User: A lone tyrosine stands among the aliphatic side chains at one end of this site, on a universal stress protein from Oceanospirillales.

The target is: MALPEINTILYTTSLGKHTRPVFRHAVKLAKALNAKIVMLHVVEPIGEMGSALIKNYLPTDLVKKMHDEGIEQIHQEMHQRIEKFCEEELNSLPGSIDLDIEYVIIEGNHTDSILNEAKKRDIQMIVMGAENTFGRHSHTTQQVAKHAKVPVVIVPTGKQFT

The starting minibinder is: SEAEAELEAELQKLRQAGYSEEYVETFRRLAQLMFKFARGESDLSLAELEKEGADLFHELFRIDDEQREAREAAASQ

Backbone model:
Amino acid sequence: MALPEINTILYTTSLGKHTRPVFRHAVKLAKALNAKIVMLHVVEPIGEMGSALIKNYLPTDLVKKMHDEGIEQIHQEMHQRIEKFCEEELNSLPGSIDLDIEYVIIEGNHTDSILNEAKKRDIQMIVMGAENTFGRHSHTTQQVAKHAKVPVVIVPTGKQFT
Amino acid sequence: SEAEAELEAELQKLRQAGYSEEYVETFRRLAQLMFKFARGESDLSLAELEKEGADLFHELFRIDDEQREAREAAASQ
């Protein structure tokens, strides 16, 4: 029986500021395995209640354009965070680190989107934080770990680990 | 006005669904931007409107990302 190949790691992230330890572990694993990182952020759609009011006052195409541009701003924020992380953290390490990172934004339910993207992209490992952005036990992480068909690495993010 | 009354009713529905006041206020700003523009009361160009609207959508997504699990945990009780 051959050892499993791990060529692509899915790292899920929030926009919050407590994601650094989780990302550091994803980088360590990717470097050790010579694997690509897919950095996934899930955006949940604005609910029906909010959407109905907005649509009554502006053309649908204009609202969609504003919405899609808001998503693009998230994409740019993800890029900026990774670039800053690389400048501040990885450049201070011995030797240079060359990371193959793909940035992905999916609109949908968090748990379902993570599981579906892992299957669709043939991901071999998922890396997630144990706590949400408020330091509480993450429901999304637990549901992903419960239902994933690949190994899930859960990184503690409490004060002792940051 | 009737539009403002309708907005406040929608904002209350968001509060009842568990959205934070930060989210509610950001949504209010987005709606008011749209009302002002639709009524011809805005000095903004179309491009400026699109930029401000996109910034407010971005803020809504950011706030929800930070607060969604707390909202969902409360709703599941």

How do they meet?

Expert: The binder's first two helices lie against the target's Leu53, Ile54 and that tyrosine, Tyr57. Its third runs past target Met66 to a polar patch around Ser138. Every structure and effect here comes from computational prediction, not measurement.

User: Round 1 makes F57S and E69Q in the binder. Phe57 touches target Ile46, Val63, Met66 and His67; binder Glu69 hydrogen-bonds to target Ser138, His139 and Thr140. Tell me plainly whether this helps or harms.

Expert: It harms predicted binding greatly, and no reliable pose emerges. Losing a large hydrophobic ring or a charged hydrogen-bond acceptor could each be responsible. The starting design remains the baseline.

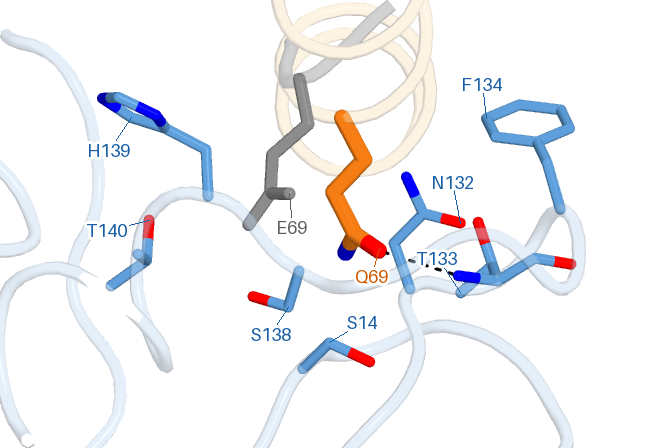
E69Q is shown near target Ser138, His139 and Thr140, with the old side chain gray, the new orange and target residues blue. Here and below, any dashes link polar atoms that lie close in one sampled model; a bond that most other predictions lack is treated as absent in the text.

User: Assume A54L and E66R are introduced. Ala54 rests against the target's Met66 and Glu69, and Glu66's backbone bonds to target Thr133. Is binding predicted to drop?

Expert: Yes, steeply, and the binder cannot be placed with confidence. Leucine may crowd a spot sized for alanine, though arginine's effect cannot be separated out.

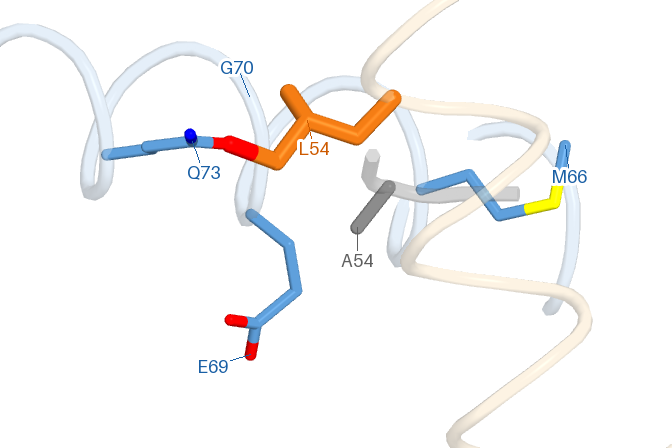
A54L is shown with target Met66, Glu69, Gly70 and Gln73.

User: Is binding lost with R68Y and E69D? Arg68 salt-bridges target Glu44 and hydrogen-bonds to His110, while binder Glu69 holds the polar patch.

Expert: No, a gain is predicted, and both edits enter the baseline. Tyr68 lies against target His110 and bonds to Asn109. Asp69 keeps the patch's hydrogen bonds and also touches target Asn132. The shorter acid may fit the backbone amides more snugly, but either edit could supply the gain.

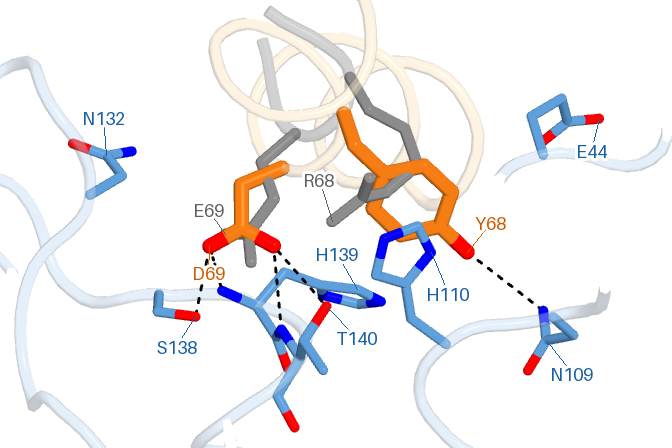
R68Y and E69D are shown with target Glu44, Asn109, His110 and Ser138 through Thr140.

User: State how E2Q and D64G alter the interaction. Glu2 touches target Tyr57, and Asp64 sits near the like-charged target Glu44.

Expert: They leave the modelled interaction about the same, so neither is kept. Neither new residue makes a lasting contact. Any relief of repulsion may be offset by glycine's cost to the helix.

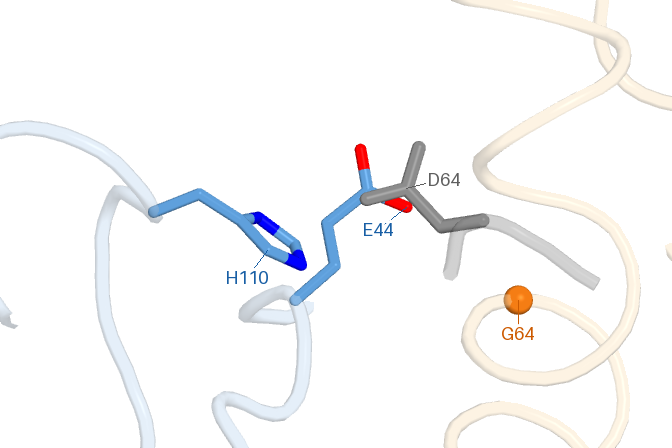
D64G is shown with target Glu44 and His110.

User: How would you describe the impact of H58N and F61K? His58 touches target Gln73 and bonds to Glu77; Phe61 nestles among target Val43, His67, Gly70, Ile71 and Ile74.

Expert: Strongly negative, most likely, with no dependable pose predicted. Burying lysine's charge in a largely nonpolar pocket is a plausible cause, and losing histidine may add to it.

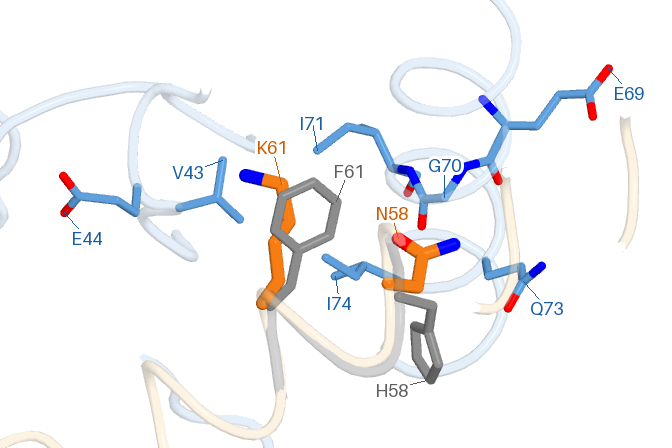
F61K and H58N are laid onto the earlier design's pose, beside target Val43, Ile71, Gln73 and Ile74.

User: If we swap in K13R and F35M, does the binder hold on any differently? Lys13 has no stable partner, and Phe35 touches target Leu53 and Leu58.

Expert: Yes, it is predicted to hold better, and both edits join the baseline. Arg13 reaches target Met49, Met35 meets target Tyr57, and binder Glu10 gains a bond to the backbone of target Gly50. Flexible methionine and longer arginine may let the helices settle closer, though neither is tested alone.

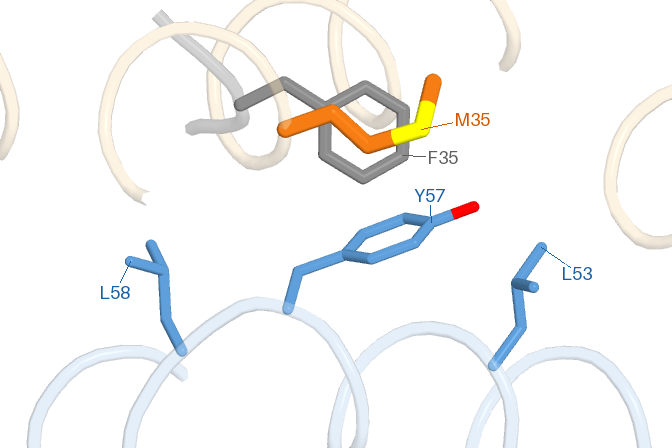
F35M is shown with target Leu53, Tyr57 and Leu58.

User: Round 7 pairs F57S with D65F. Phe57 occupies its hydrophobic patch; Asp65 touches target Ser14 and His41 and bonds to Leu15's backbone. Does this help or harm?

Expert: It harms computed binding severely, leaving no trustworthy pose. F57S is again a suspect, but phenylalanine at 65 also cannot accept aspartate's hydrogen bond.

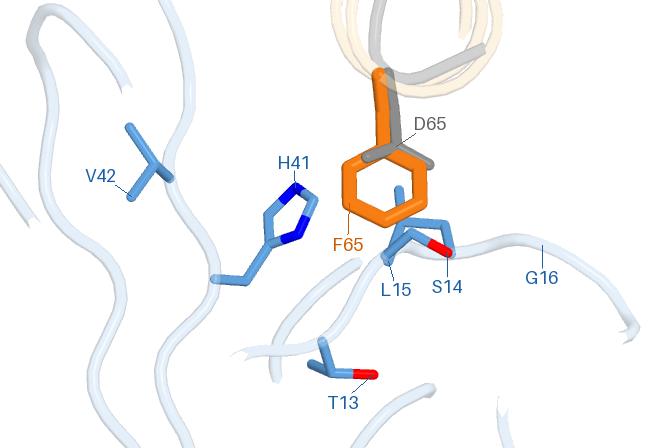
D65F is laid onto the earlier design's pose, near target Ser14, Leu15 and His41.

User: Suppose we make R13P and E66L, where Arg13 touches target Met49 and Glu66 holds target Thr133. Is binding predicted to drop?

Expert: Yes, it is predicted to drop. Pro13 still touches Met49, but binder Glu10 loses target Met49 and Gly50, and Leu66 has no consistent contact. Proline may distort the first helix, with the lost Thr133 bond possibly contributing.

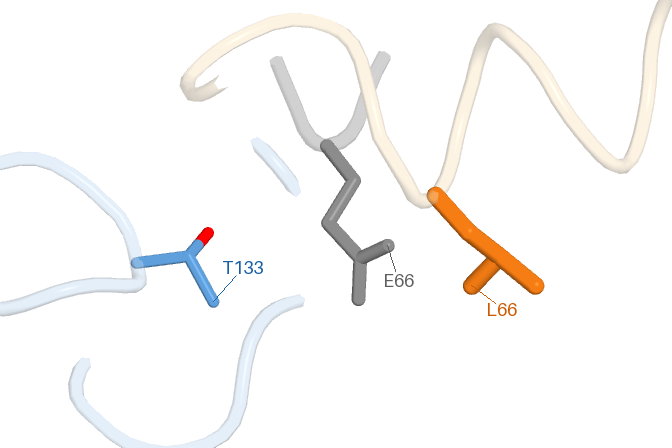
E66L is shown with target Thr133.

User: Is binding lost with H58A and D69P? His58 now bonds to target Gln73, and Asp69 to target Asn132, Ser138, His139 and Thr140.

Expert: Yes, predicted binding declines sharply. Ala58 touches target Gly70, Gln73 and Ile74, but Pro69 keeps none of aspartate's network. That loss, with proline's strain on a helix, probably explains much of the decline.

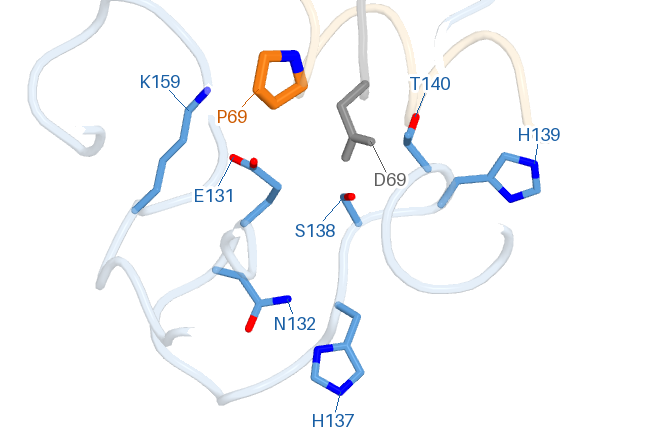
D69P is shown with target Asn132, Ser138, His139 and Thr140.

User: State how E6R and F57L alter the interaction. Glu6 grazes target Leu53, and Phe57 contacts target Ile46, Val63, Met66 and His67.

Expert: The modelled interaction is greatly diminished. Arg6 only brushes target Asn56 and Tyr57, while Leu57 keeps the ring's partners except Val63. Leucine may be too small for this patch, although the charge reversal could also matter.

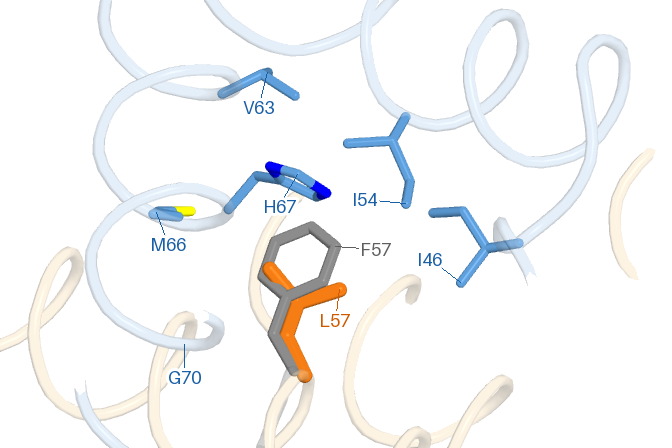
F57L is shown with target Ile46, Val63, Met66 and His67.

User: What is the impact of A38S and S76A? Ala38 skims target Tyr57 and Leu58, and Ser76 skims target His139.

Expert: Negligible, by prediction, so the baseline stays. Ser38 rests on Tyr57, and Ala76 remains at the edge of His139. These marginal positions seem to tolerate swaps between small residues.

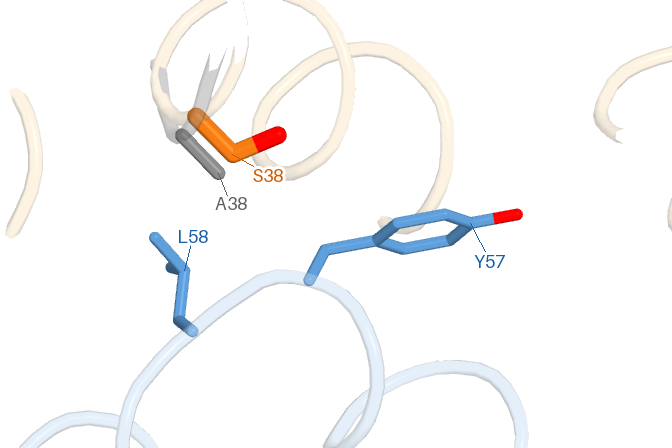
A38S is shown with target Tyr57 and Leu58.

User: With D55T and E66V, does the binder hold on differently? Asp55 bonds to target Gln73, and Glu66 to target Thr133.

Expert: Not really; the expected hold is about the same, and neither is kept. Thr55 only grazes Gln73, suggesting that bond is dispensable. Val66 touches target Phe134 and retains the Thr133 bond, which uses the binder's backbone and needs no acid.

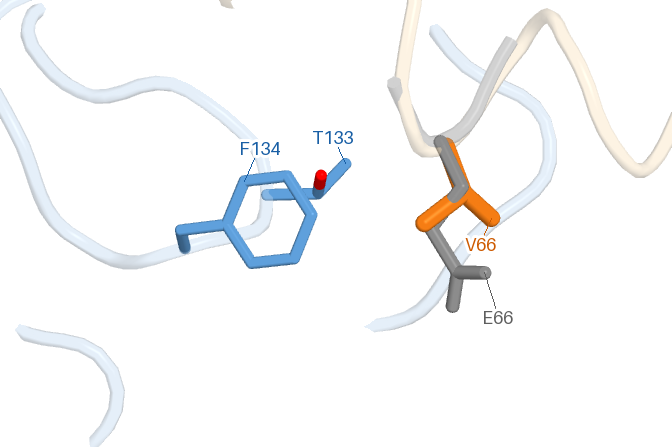
E66V is shown with target Thr133 and Phe134.

User: Tell me whether F27Y with A38L helps or harms. Phe27 lies against target Ile46 and Gly50, and Ala38 lightly meets target Tyr57 and Leu58.

Expert: It harms predicted binding greatly. Tyr27 has no settled contact, while Leu38 presses on Tyr57 and Leu58, and binder Met34 loses Tyr57. The hydroxyl may suit a nonpolar surface poorly, or leucine may displace its neighbour.

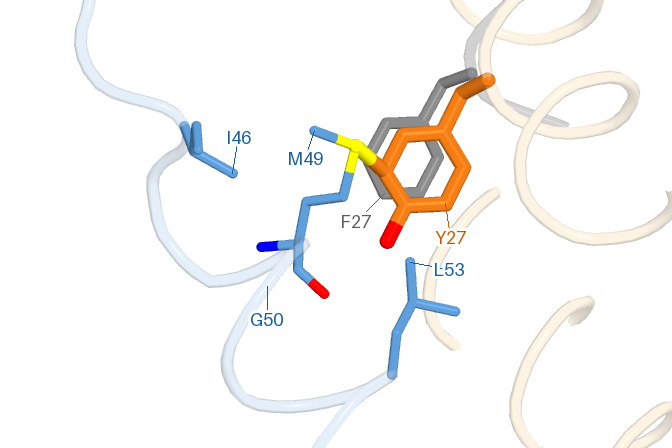
F27Y is shown with target Ile46, Met49, Gly50 and Leu53.

User: Assume D55N and H58K, replacing residues that both bond to target Gln73. Is binding predicted to drop?

Expert: Yes, a drop is predicted. Lys58 touches Gln73 and forms a salt bridge with target Glu77, but Asn55 hardly reaches Gln73 and neither bonds to it. The new charge pair apparently does not repay what is lost.

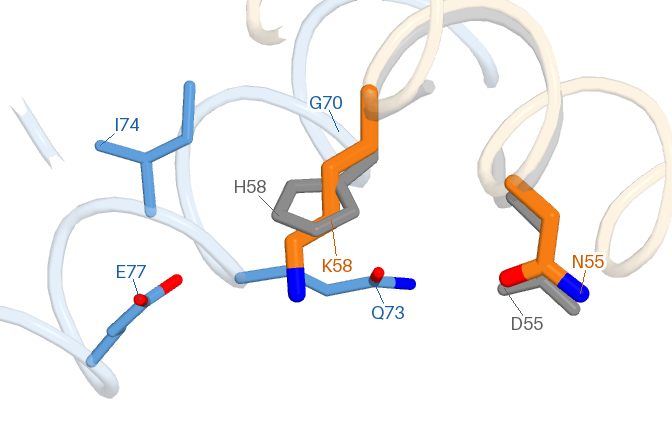
H58K and D55N are shown with target Gly70, Gln73, Ile74 and Glu77.

User: Is binding lost with M35G and E66S? Met35 leans on target Tyr57, and Glu66 on target Thr133.

Expert: Yes, computed binding declines. Ser66 preserves the Thr133 contact and backbone bond, whereas Gly35 scarcely reaches Tyr57. Glycine is the likelier cause, removing packing and perhaps loosening the helix.

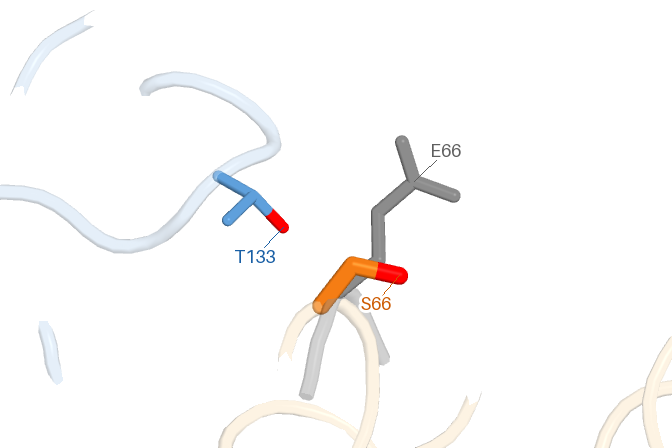
E66S is shown with target Thr133.

User: State how R13I and R71N alter the interaction. Arg13 touches target Met49, and Arg71 salt-bridges target Glu44.

Expert: The predicted interaction is much diminished. Neither replacement keeps a partner, and binder Glu66 loses target Thr133. Both positions may need arginine's reach, and Arg71 may also offset the binder's acids near Glu44.

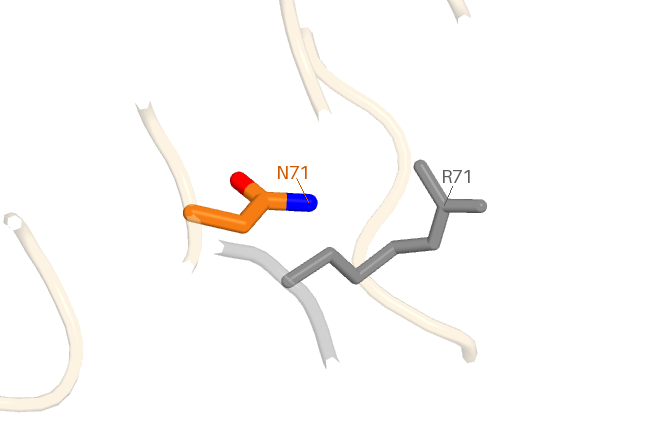
R71N is shown with the old binder laid onto the new pose, and no target residue close enough to draw.

User: How would you describe the impact of H58A with D64G? His58 bonds to target Gln73, and Asp64 lies near target Glu44.

Expert: Negative, the prediction suggests. Ala58 touches target Gly70, Gln73 and Ile74 without the bond, Gly64 brushes Glu44, and binder Asp65 loses target Ser14 and Leu15. Since D64G is tolerated in round 4, H58A looks more responsible, though that round has a different baseline.

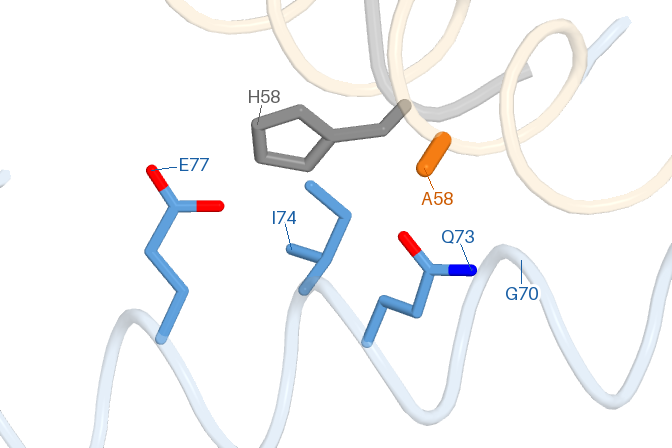
H58A is shown with target Gly70, Gln73, Ile74 and Glu77.

User: If we swap in M34I and Y68F, does the hold change? Met34 spans target Ile54, Tyr57, Leu58 and Val63; Tyr68 touches target His110 and Thr140.

Expert: Yes, the binder is predicted to lose much of its hold. Ile34 keeps only Ile54 and Leu58, and Phe68 touches target Glu44 and His110 but not Thr140. Methionine's reach, tyrosine's hydroxyl or both may matter.

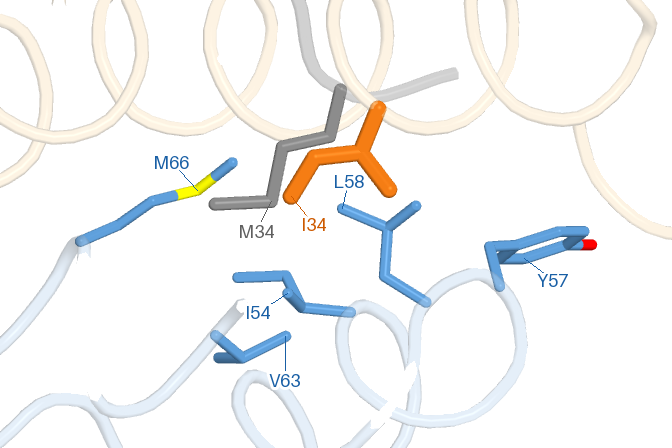
M34I is shown with target Ile54, Tyr57, Leu58, Val63 and Met66.

User: Which design comes out best?

Expert: The baseline carrying K13R, F35M, R68Y and E69D, which is predicted to bind far better than the start, with a confidently modelled interface.

Its sequence is: SEAEAELEAELQRLRQAGYSEEYVETFRRLAQLMMKFARGESDLSLAELEKEGADLFHELFRIDDEQYDAREAAASQ

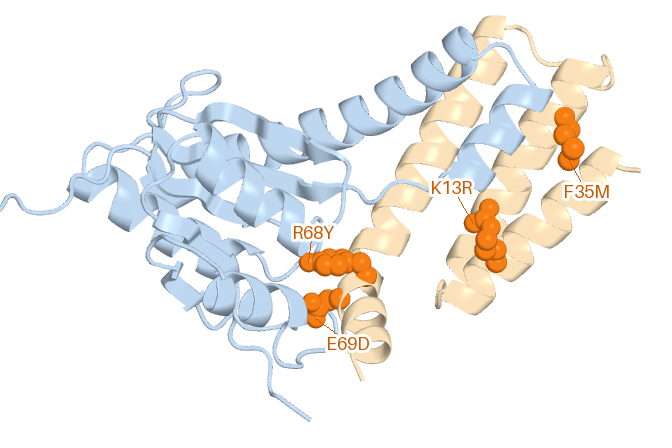
The whole final complex is shown with the target pale blue, the binder pale orange and side chains that differ from the start as orange spheres.

User: What does this target want from a binder?

Expert: The edits come in pairs, so individual roles are inferred. On the binder's third helix, the predictions favor large aromatics at 57 and 61 for the target's hydrophobic surface, histidine at 58 beside target Gln73, and a small residue at 54. Further along, they favor Asp65 and Asp69 facing target backbone amides, Tyr68 against target His110, and Arg71 opposite target Glu44.

On the other helices, they favor Arg13 reaching target Met49, Phe27 on target Ile46, and flexible methionines at 34 and 35 around target Tyr57. Binder positions 2, 55, 64, 66 and 76 each tolerate at least one replacement.

The predictions argue against shrinking or charging the aromatic anchors, adding bulk at 38 or 54, shortening the long side chains at 13, 34, 35 and 71, and putting proline into the contacting helices.